The target is 2-iminobutanoate/2-iminopropanoate deaminase from Pseudomonadota.

Target sequence: MEFLNSGKVLPAGLPFSEAVRVGNFLYLSGQMGIVPGSTRLVPGGIREEAKQALMNIRTTLEAHGVTMRDVAKCTIMLADIGEWPVFNEVYKEFFEAPYPARSAFGANGLALGGRVEVECLVVVGAG

Starting minibinder sequence: RRFKEVRFAEYDGGRAYWAEFKTDSGYTVFAAIYRDEDDPNLFEVYILIYKNDRLVELVKFDYKADGDIEDVLDEVFDVIDDLLDELER

This is the structural model for those sequences.
């Protein structure tokens, strides 16, 4: 297994890796709408946080030689499930058909008081 | 002067500021300013620059002012100007 930490998004010193590679699979930590290099959420709520979270995922994937087209599955964690339609509007700006498999659900809260967290699974060479 | 039409949105009663704009050369610039929770005159600044969906520049710094956001904005624009000058060479 390869434990990967590019330093492009997550600040140093967190008790998890941004990604772990096992063969052709890349398991990503959930990403939040943080300003890269910080634990600060971008202001503006669900729309801006979703946009930044997906941009952070894209930055992370690029650092490891893969693209959004290689994403096989996304898990969407929302602090308020009622914000699911707004999240979808943003999501469609980062993915195109054929879409990854997906789960989405509401949680009792997210780290940092965030509105959304997105976890992706990548299959290398899938796209 | 080159950023006359760029506006920062204010959030949380002046605890956070955010701006996003695109340049003619194809860069997308984000700037985030956070007021320190303990020192109201201290601001934490992040500047992110993307080209072709790639993060090409990330700068962070602290700036101390007498609580006057306009001084912080002036400094932020100066730093962005310098960064774009380097990127566009």

All structures here are computer models of the binder with its target, and every binding outcome is predicted from them rather than measured.

Round 1 changes the starting binder from F to L at position 8 and from D to G at position 53. Predicted binding is weaker, and the starting design remains the incumbent. In a binder loop, D53 forms a salt bridge with target R58 and rests against it, whereas glycine keeps only their backbone hydrogen bond. Position 8, in strand 1, has no steady target contact with either residue. The lost salt bridge may matter, but the two replacements cannot be separated.

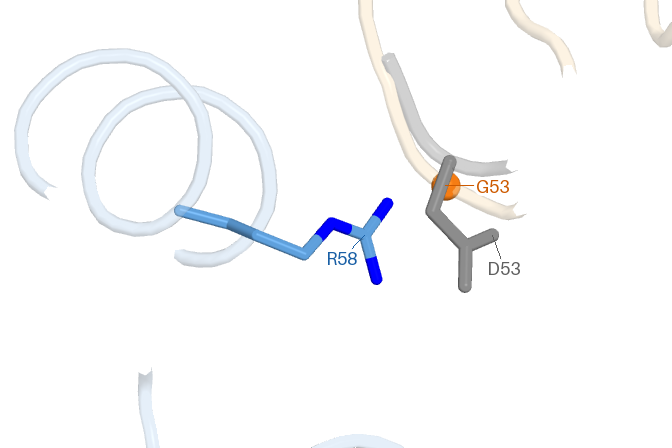
D to G at position 53 is shown near target R58, with the old side chain in gray, the new one in orange and target residues in blue. In every panel, a dashed line is a polar contact in that particular model; the description keeps to bonds found in a majority of the models.

Round 2 replaces W with Y at position 18 and D with E at position 78. The result is a predicted gain, and this variant becomes the incumbent. On strand 2, Y18 preserves the tryptophan's packing against target V42 and P43 and adds contact with target E48. A smaller ring with a polar tip plausibly suits this border between nonpolar and charged surface. Helix position 78 stays out of steady contact, though a contribution from it cannot be excluded.

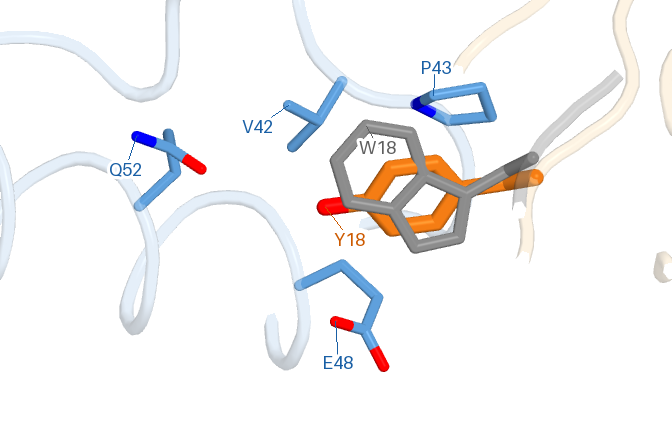
W to Y at position 18 is shown with target V42, P43, E48 and Q52.

Round 3 tests Y to L at position 46 with L to M at position 58. Predicted binding is much weaker, so neither is kept. Y46 on strand 4 lies against target V35 and S38, while leucine meets only target G37. Position 58 on strand 5 touches target P36 in both forms. The binder also shifts, losing contacts from its residues 11, 16 and 18 to target V42, P43 and G44. The broad ring at 46 may help set the pose, although it is not tested alone.

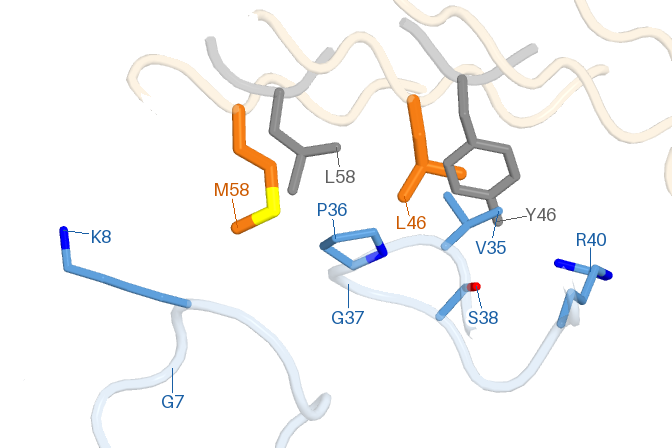
Y to L at position 46 and L to M at position 58 are shown with target V35, P36, G37, S38 and R40.

Round 4 makes one replacement, L to V at position 58. Predicted binding is stronger, and the variant takes over as incumbent. The shorter valine only grazes target P36, so local packing does not explain the gain. Elsewhere, binder R7 forms a salt bridge with target E48 while nearing the like-charged target K51, binder Y46 reaches target R40, and binder E20 no longer crowds target E48. A couple of other packing contacts lapse. The smaller side chain may let the binder settle more favorably overall.

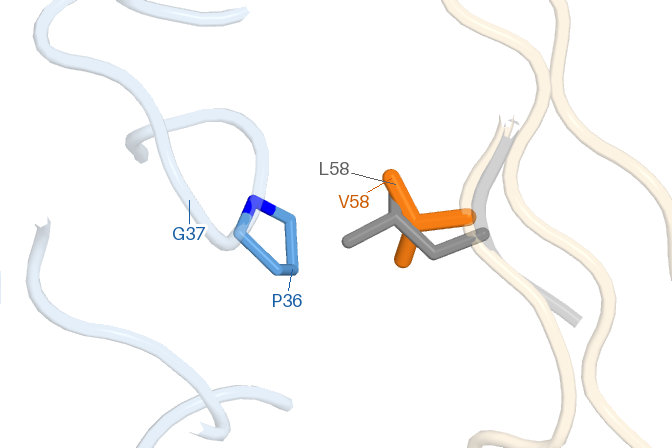
L to V at position 58 is shown beside target P36 and G37.

Round 5 combines R to H at position 7 with E to V at position 44. A large predicted loss follows, with no reliable model of the complex, and the incumbent stands. In the incumbent, R7 on strand 1 pairs with target E48, and E44 on strand 4 pairs with target R40. Mostly neutral histidine and nonpolar valine are poor substitutes in salt bridges, but the uncertain pose cannot show which change matters more.

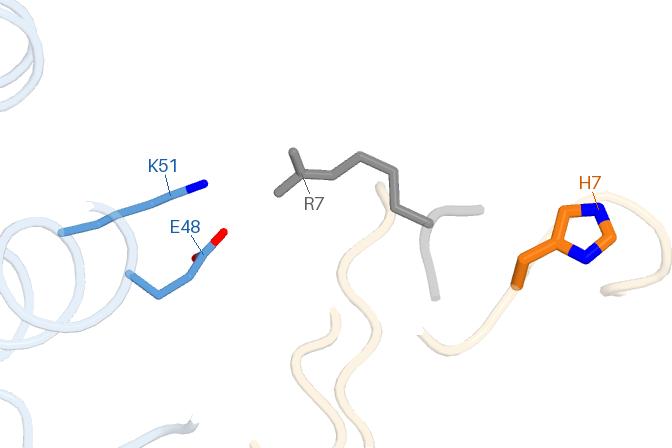
R to H at position 7 is shown near target E48 and K51, with the variant overlaid on the earlier design's pose.

Round 6 changes Y to E at position 34. Predicted binding is far weaker, the binder's placement is uncertain, and the replacement is dropped. Y34 on strand 3 sits against target R40 and P43 and donates a hydrogen bond to the backbone of target L41. Glutamate offers neither a ring nor a side-chain donor, and the nearby positive charge of target R40 apparently does not compensate.

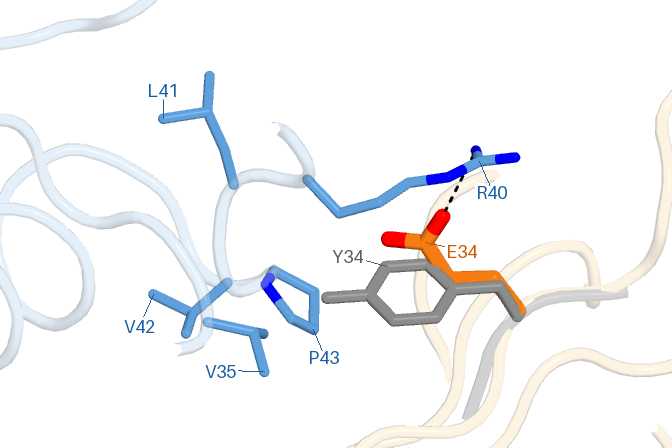
Y to E at position 34 is shown with target V35, R40, L41, V42 and P43.

Round 7 introduces E to Q at position 20 and E to K at position 44. The pair brings a large predicted loss and is discarded. On strand 2, the salt bridge from E20 to target K51 becomes a hydrogen bond from glutamine. K44 gives up the salt bridge to target R40 and hardly reaches that residue, as expected for like charges. The link from binder R7 to target E48 also disappears. Together, these changes suggest that acids suit the target's basic residues here.

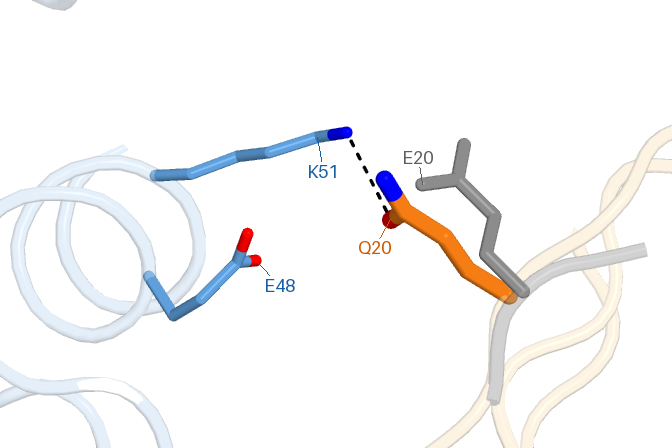
E to Q at position 20 is shown with target E48 and K51.

Round 8 replaces Y with M at position 34. Predicted binding is much weaker, leaving the incumbent in place. Methionine still contacts target R40 and P43, but its side chain cannot hydrogen bond to the backbone of target L41. Binder Y46 also loses target S38, and binder D53 loses its backbone hydrogen bond to target R58. Nonpolar bulk alone seems insufficient at 34, which probably needs tyrosine's hydroxyl, its rigid ring or both.

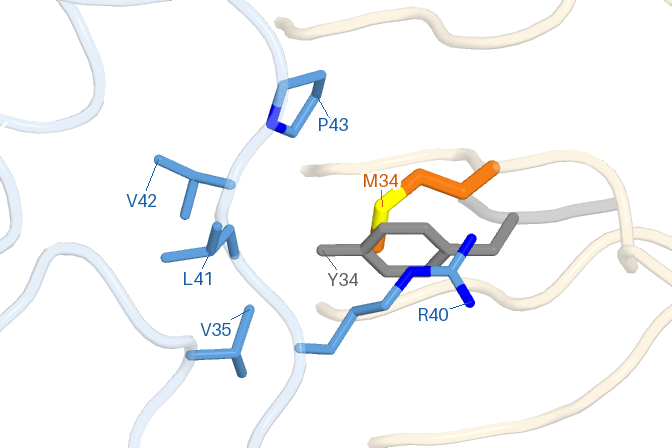
Y to M at position 34 is shown among target V35, R40, L41, V42 and P43.

Round 9 pairs F to I at position 21 with D to G at position 53. Predicted binding is essentially unchanged, and the incumbent is retained. Position 21 on strand 2 makes no steady target contact before or after. Glycine again gives up the salt bridge and packing with target R58 while keeping the backbone hydrogen bond. The aspartate side chain thus looks dispensable in this setting, which cautions against blaming it alone for round 1.

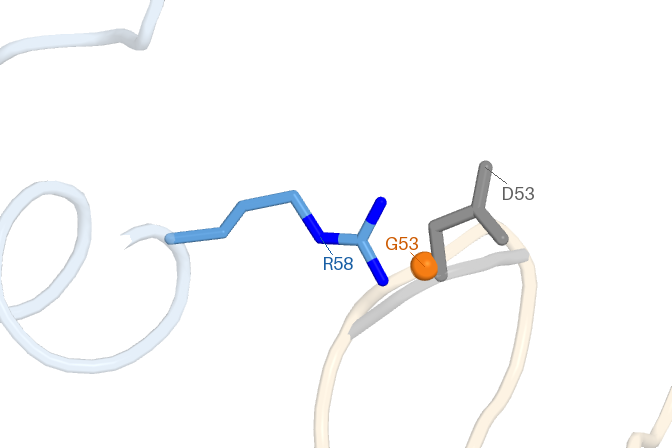
D to G at position 53 is shown next to target R58.

Round 10 changes Y to M at position 11. The predicted loss is large, no dependable pose emerges, and the variant is set aside. Y11 on strand 1 covers target P43 and G44. Flat aromatic rings pack well against proline and the exposed backbone of glycine, and a flexible methionine probably cannot supply the same surface.

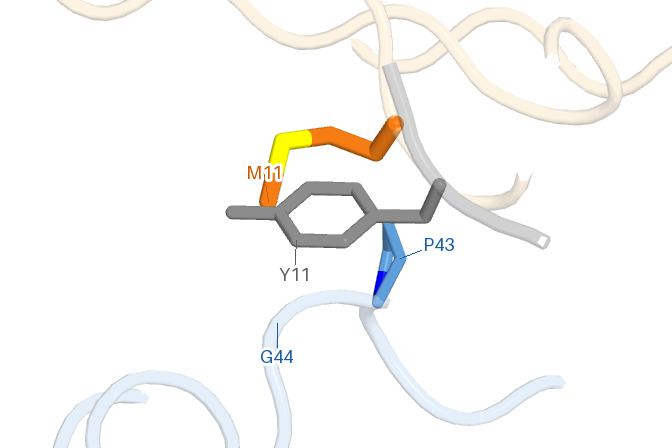
Y to M at position 11 is shown with target P43 and G44.

Round 11 tests Y to E at position 17 and Y to R at position 18. Predicted binding is far weaker, and neither advances. Position 17 on strand 2 only brushes target P43 with either residue. R18 forms a salt bridge with target E48 and still touches target P43, but loses target V42. Binder R7 no longer pairs with target E48, and binder F30 moves from target M55 to V42. The new charge pair may be a poor trade for aromatic packing, though E17 could also contribute.

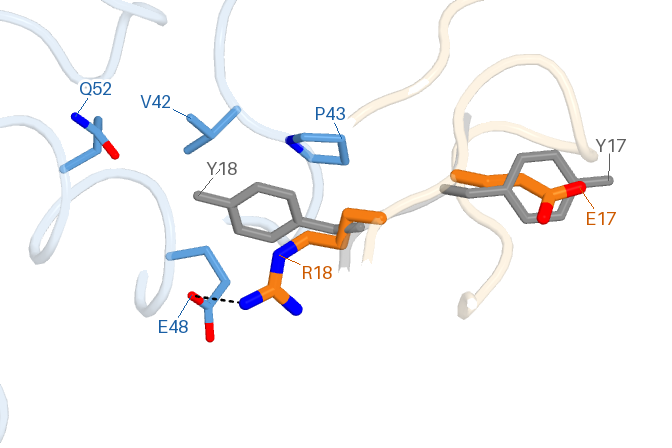
Y to E at position 17 and Y to R at position 18 are shown with target V42, P43, E48 and Q52.

Round 12 makes Y to Q at position 18 and Y to F at position 34. It produces a large predicted loss, so the incumbent stays. Q18 hydrogen bonds to target E48 and keeps target P43 but, like arginine, loses target V42, with the same changes around binder R7 and F30. F34 retains packing against target R40 and P43 without the hydrogen bond to target L41. Both changes fit a preference for tyrosine, but their shares of the loss are unknown.

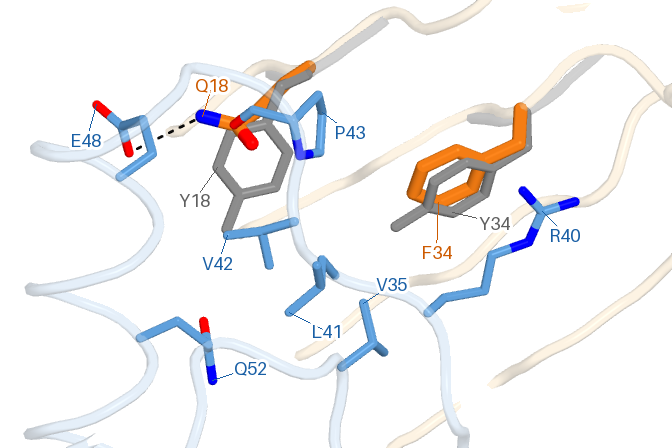
Y to Q at position 18 and Y to F at position 34 are shown with target V35, R40, L41, V42, P43 and E48.

Round 13 introduces D to Y at position 53 and R to Y at position 54. Predicted binding is much weaker, and both are rejected. Y53 leans on target R58 but lacks the salt bridge and the backbone hydrogen bond. On strand 5, Y54 packs against target E62, which the arginine only skimmed. Binder Y50 loses target M55, and binder R7 loses target E48. Two bulky rings may distort this turn and fit poorly against a charged part of the target helix.

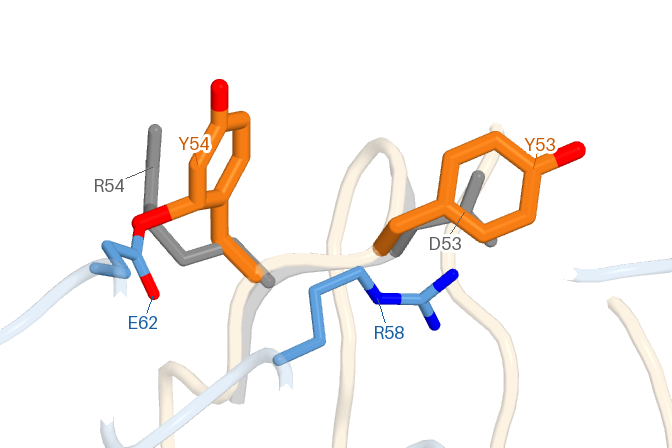
D to Y at position 53 and R to Y at position 54 are shown with target R58 and E62.

Round 14 combines F to I at position 30 with D to P at position 53. The outcome is a predicted loss, and the incumbent is unchanged. F30 on strand 3 spans target K51 and M55, whereas isoleucine reaches only M55. Proline touches target R58 without either polar interaction, and binder R7 and Y18 both lose target E48. Shorter reach at 30 and a constrained backbone at 53 are each plausible causes.

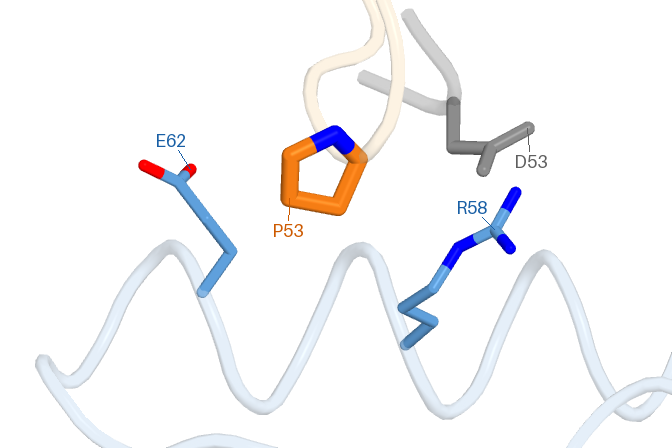
D to P at position 53 is shown with target R58 and E62.

Round 15 replaces F with Y at position 30 and L with M at position 48. Predicted binding is stronger, making this variant the incumbent. Y30 keeps the ring against target K51 and M55 and adds a hydrogen bond to K51. On strand 4, the leucine touched only target P36, while the longer methionine also reaches target V35 and Q52. Binder V58 now packs against target P36. Either replacement could account for the gain, which comes despite losing the salt bridge from binder R7 to target E48.

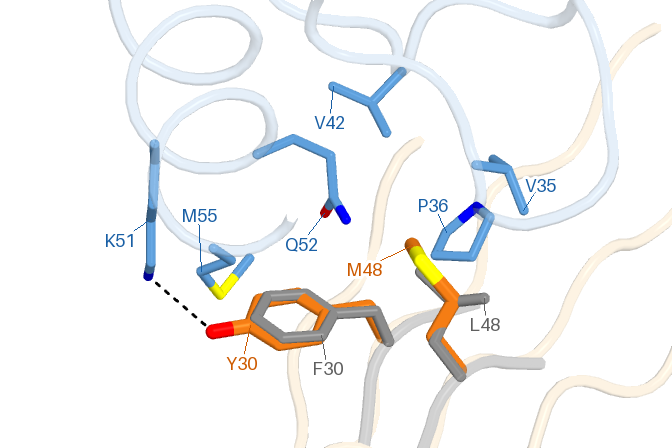
F to Y at position 30 and L to M at position 48 are shown with target V35, P36, V42, K51, Q52 and M55.

Round 16 tests Y to N at position 11 and Y to P at position 34. The predicted loss is large, and neither is carried forward. N11 has no steady contact where tyrosine covered target P43 and G44. P34 touches target R40 but loses target P43 and the hydrogen bond to target L41, and proline may also disturb the strand. Binder A32 loses target P43 as well. New polar links from binder R7 to target E48 and binder R35 to target R40 apparently cannot offset the missing rings.

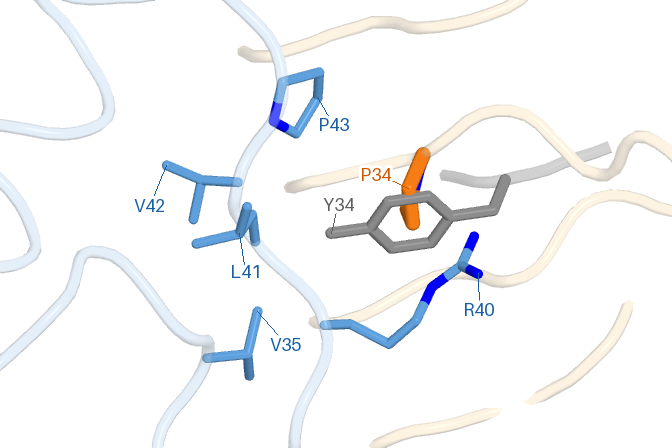
Y to P at position 34 is shown with target V35, R40, L41, V42 and P43.

Round 17 makes E to D at position 44 and D to E at position 53. Predicted binding stays about the same, so the incumbent is kept. D44 preserves the salt bridge to target R40. E53 retains the packing and backbone hydrogen bond with target R58 and restores a salt bridge that D53 lacks in this incumbent, while binder Y46 loses target S38. Either acid appears acceptable at both positions.

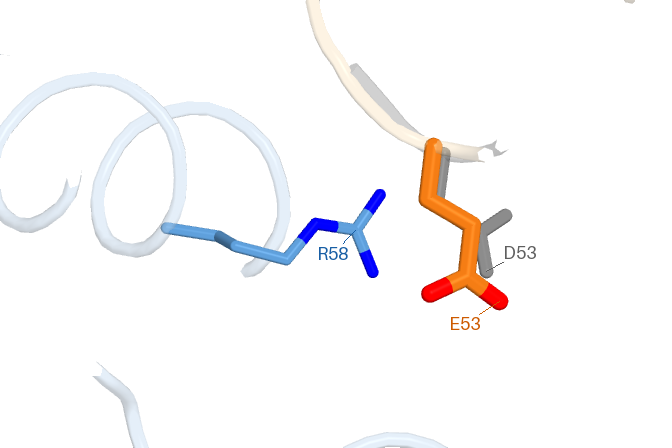
D to E at position 53 is shown beside target R58.

The best design overall comes from round 15 and carries Y18, Y30, M48, V58 and E78. Its interface is modeled with confidence, and its predicted binding is much stronger than that of the starting design.

Final sequence: RRFKEVRFAEYDGGRAYYAEFKTDSGYTVYAAIYRDEDDPNLFEVYIMIYKNDRLVEVVKFDYKADGDIEDVLDEVFEVIDDLLDELER

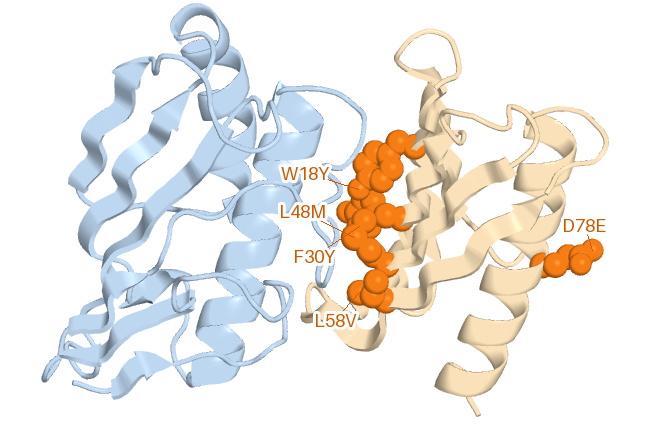
The whole final complex is shown with the target in pale blue, the binder in pale orange and the side chains that differ from the start as orange spheres.

The predictions favor a binder sheet that lays aromatic side chains over the target loop from V35 to G44. Binder Y11 and Y34 have the clearest support, since single replacements at either position bring large predicted losses. Y11 covers target P43 and G44, while Y34 combines packing with a hydrogen bond to the target L41 backbone. Paired replacements also support binder Y18 against target V42 and P43, and binder Y46 against target V35 and S38. Near target P36, the models prefer a small valine at binder position 58, and methionine at 48 is favored together with tyrosine at 30, which meets target K51 and M55.

Around this core, the predictions favor an acid at binder position 44 facing target R40 and, less certainly, one at 20 facing target K51. Binder position 53 can be either acid, or in one setting glycine, all of which keep the backbone hydrogen bond to target R58. The changes to avoid in these models are removing the central rings, placing a positive or nonpolar residue opposite target R40 at 44, putting bulky rings or proline into the turn at 53, and trading aromatic packing for an extra salt bridge.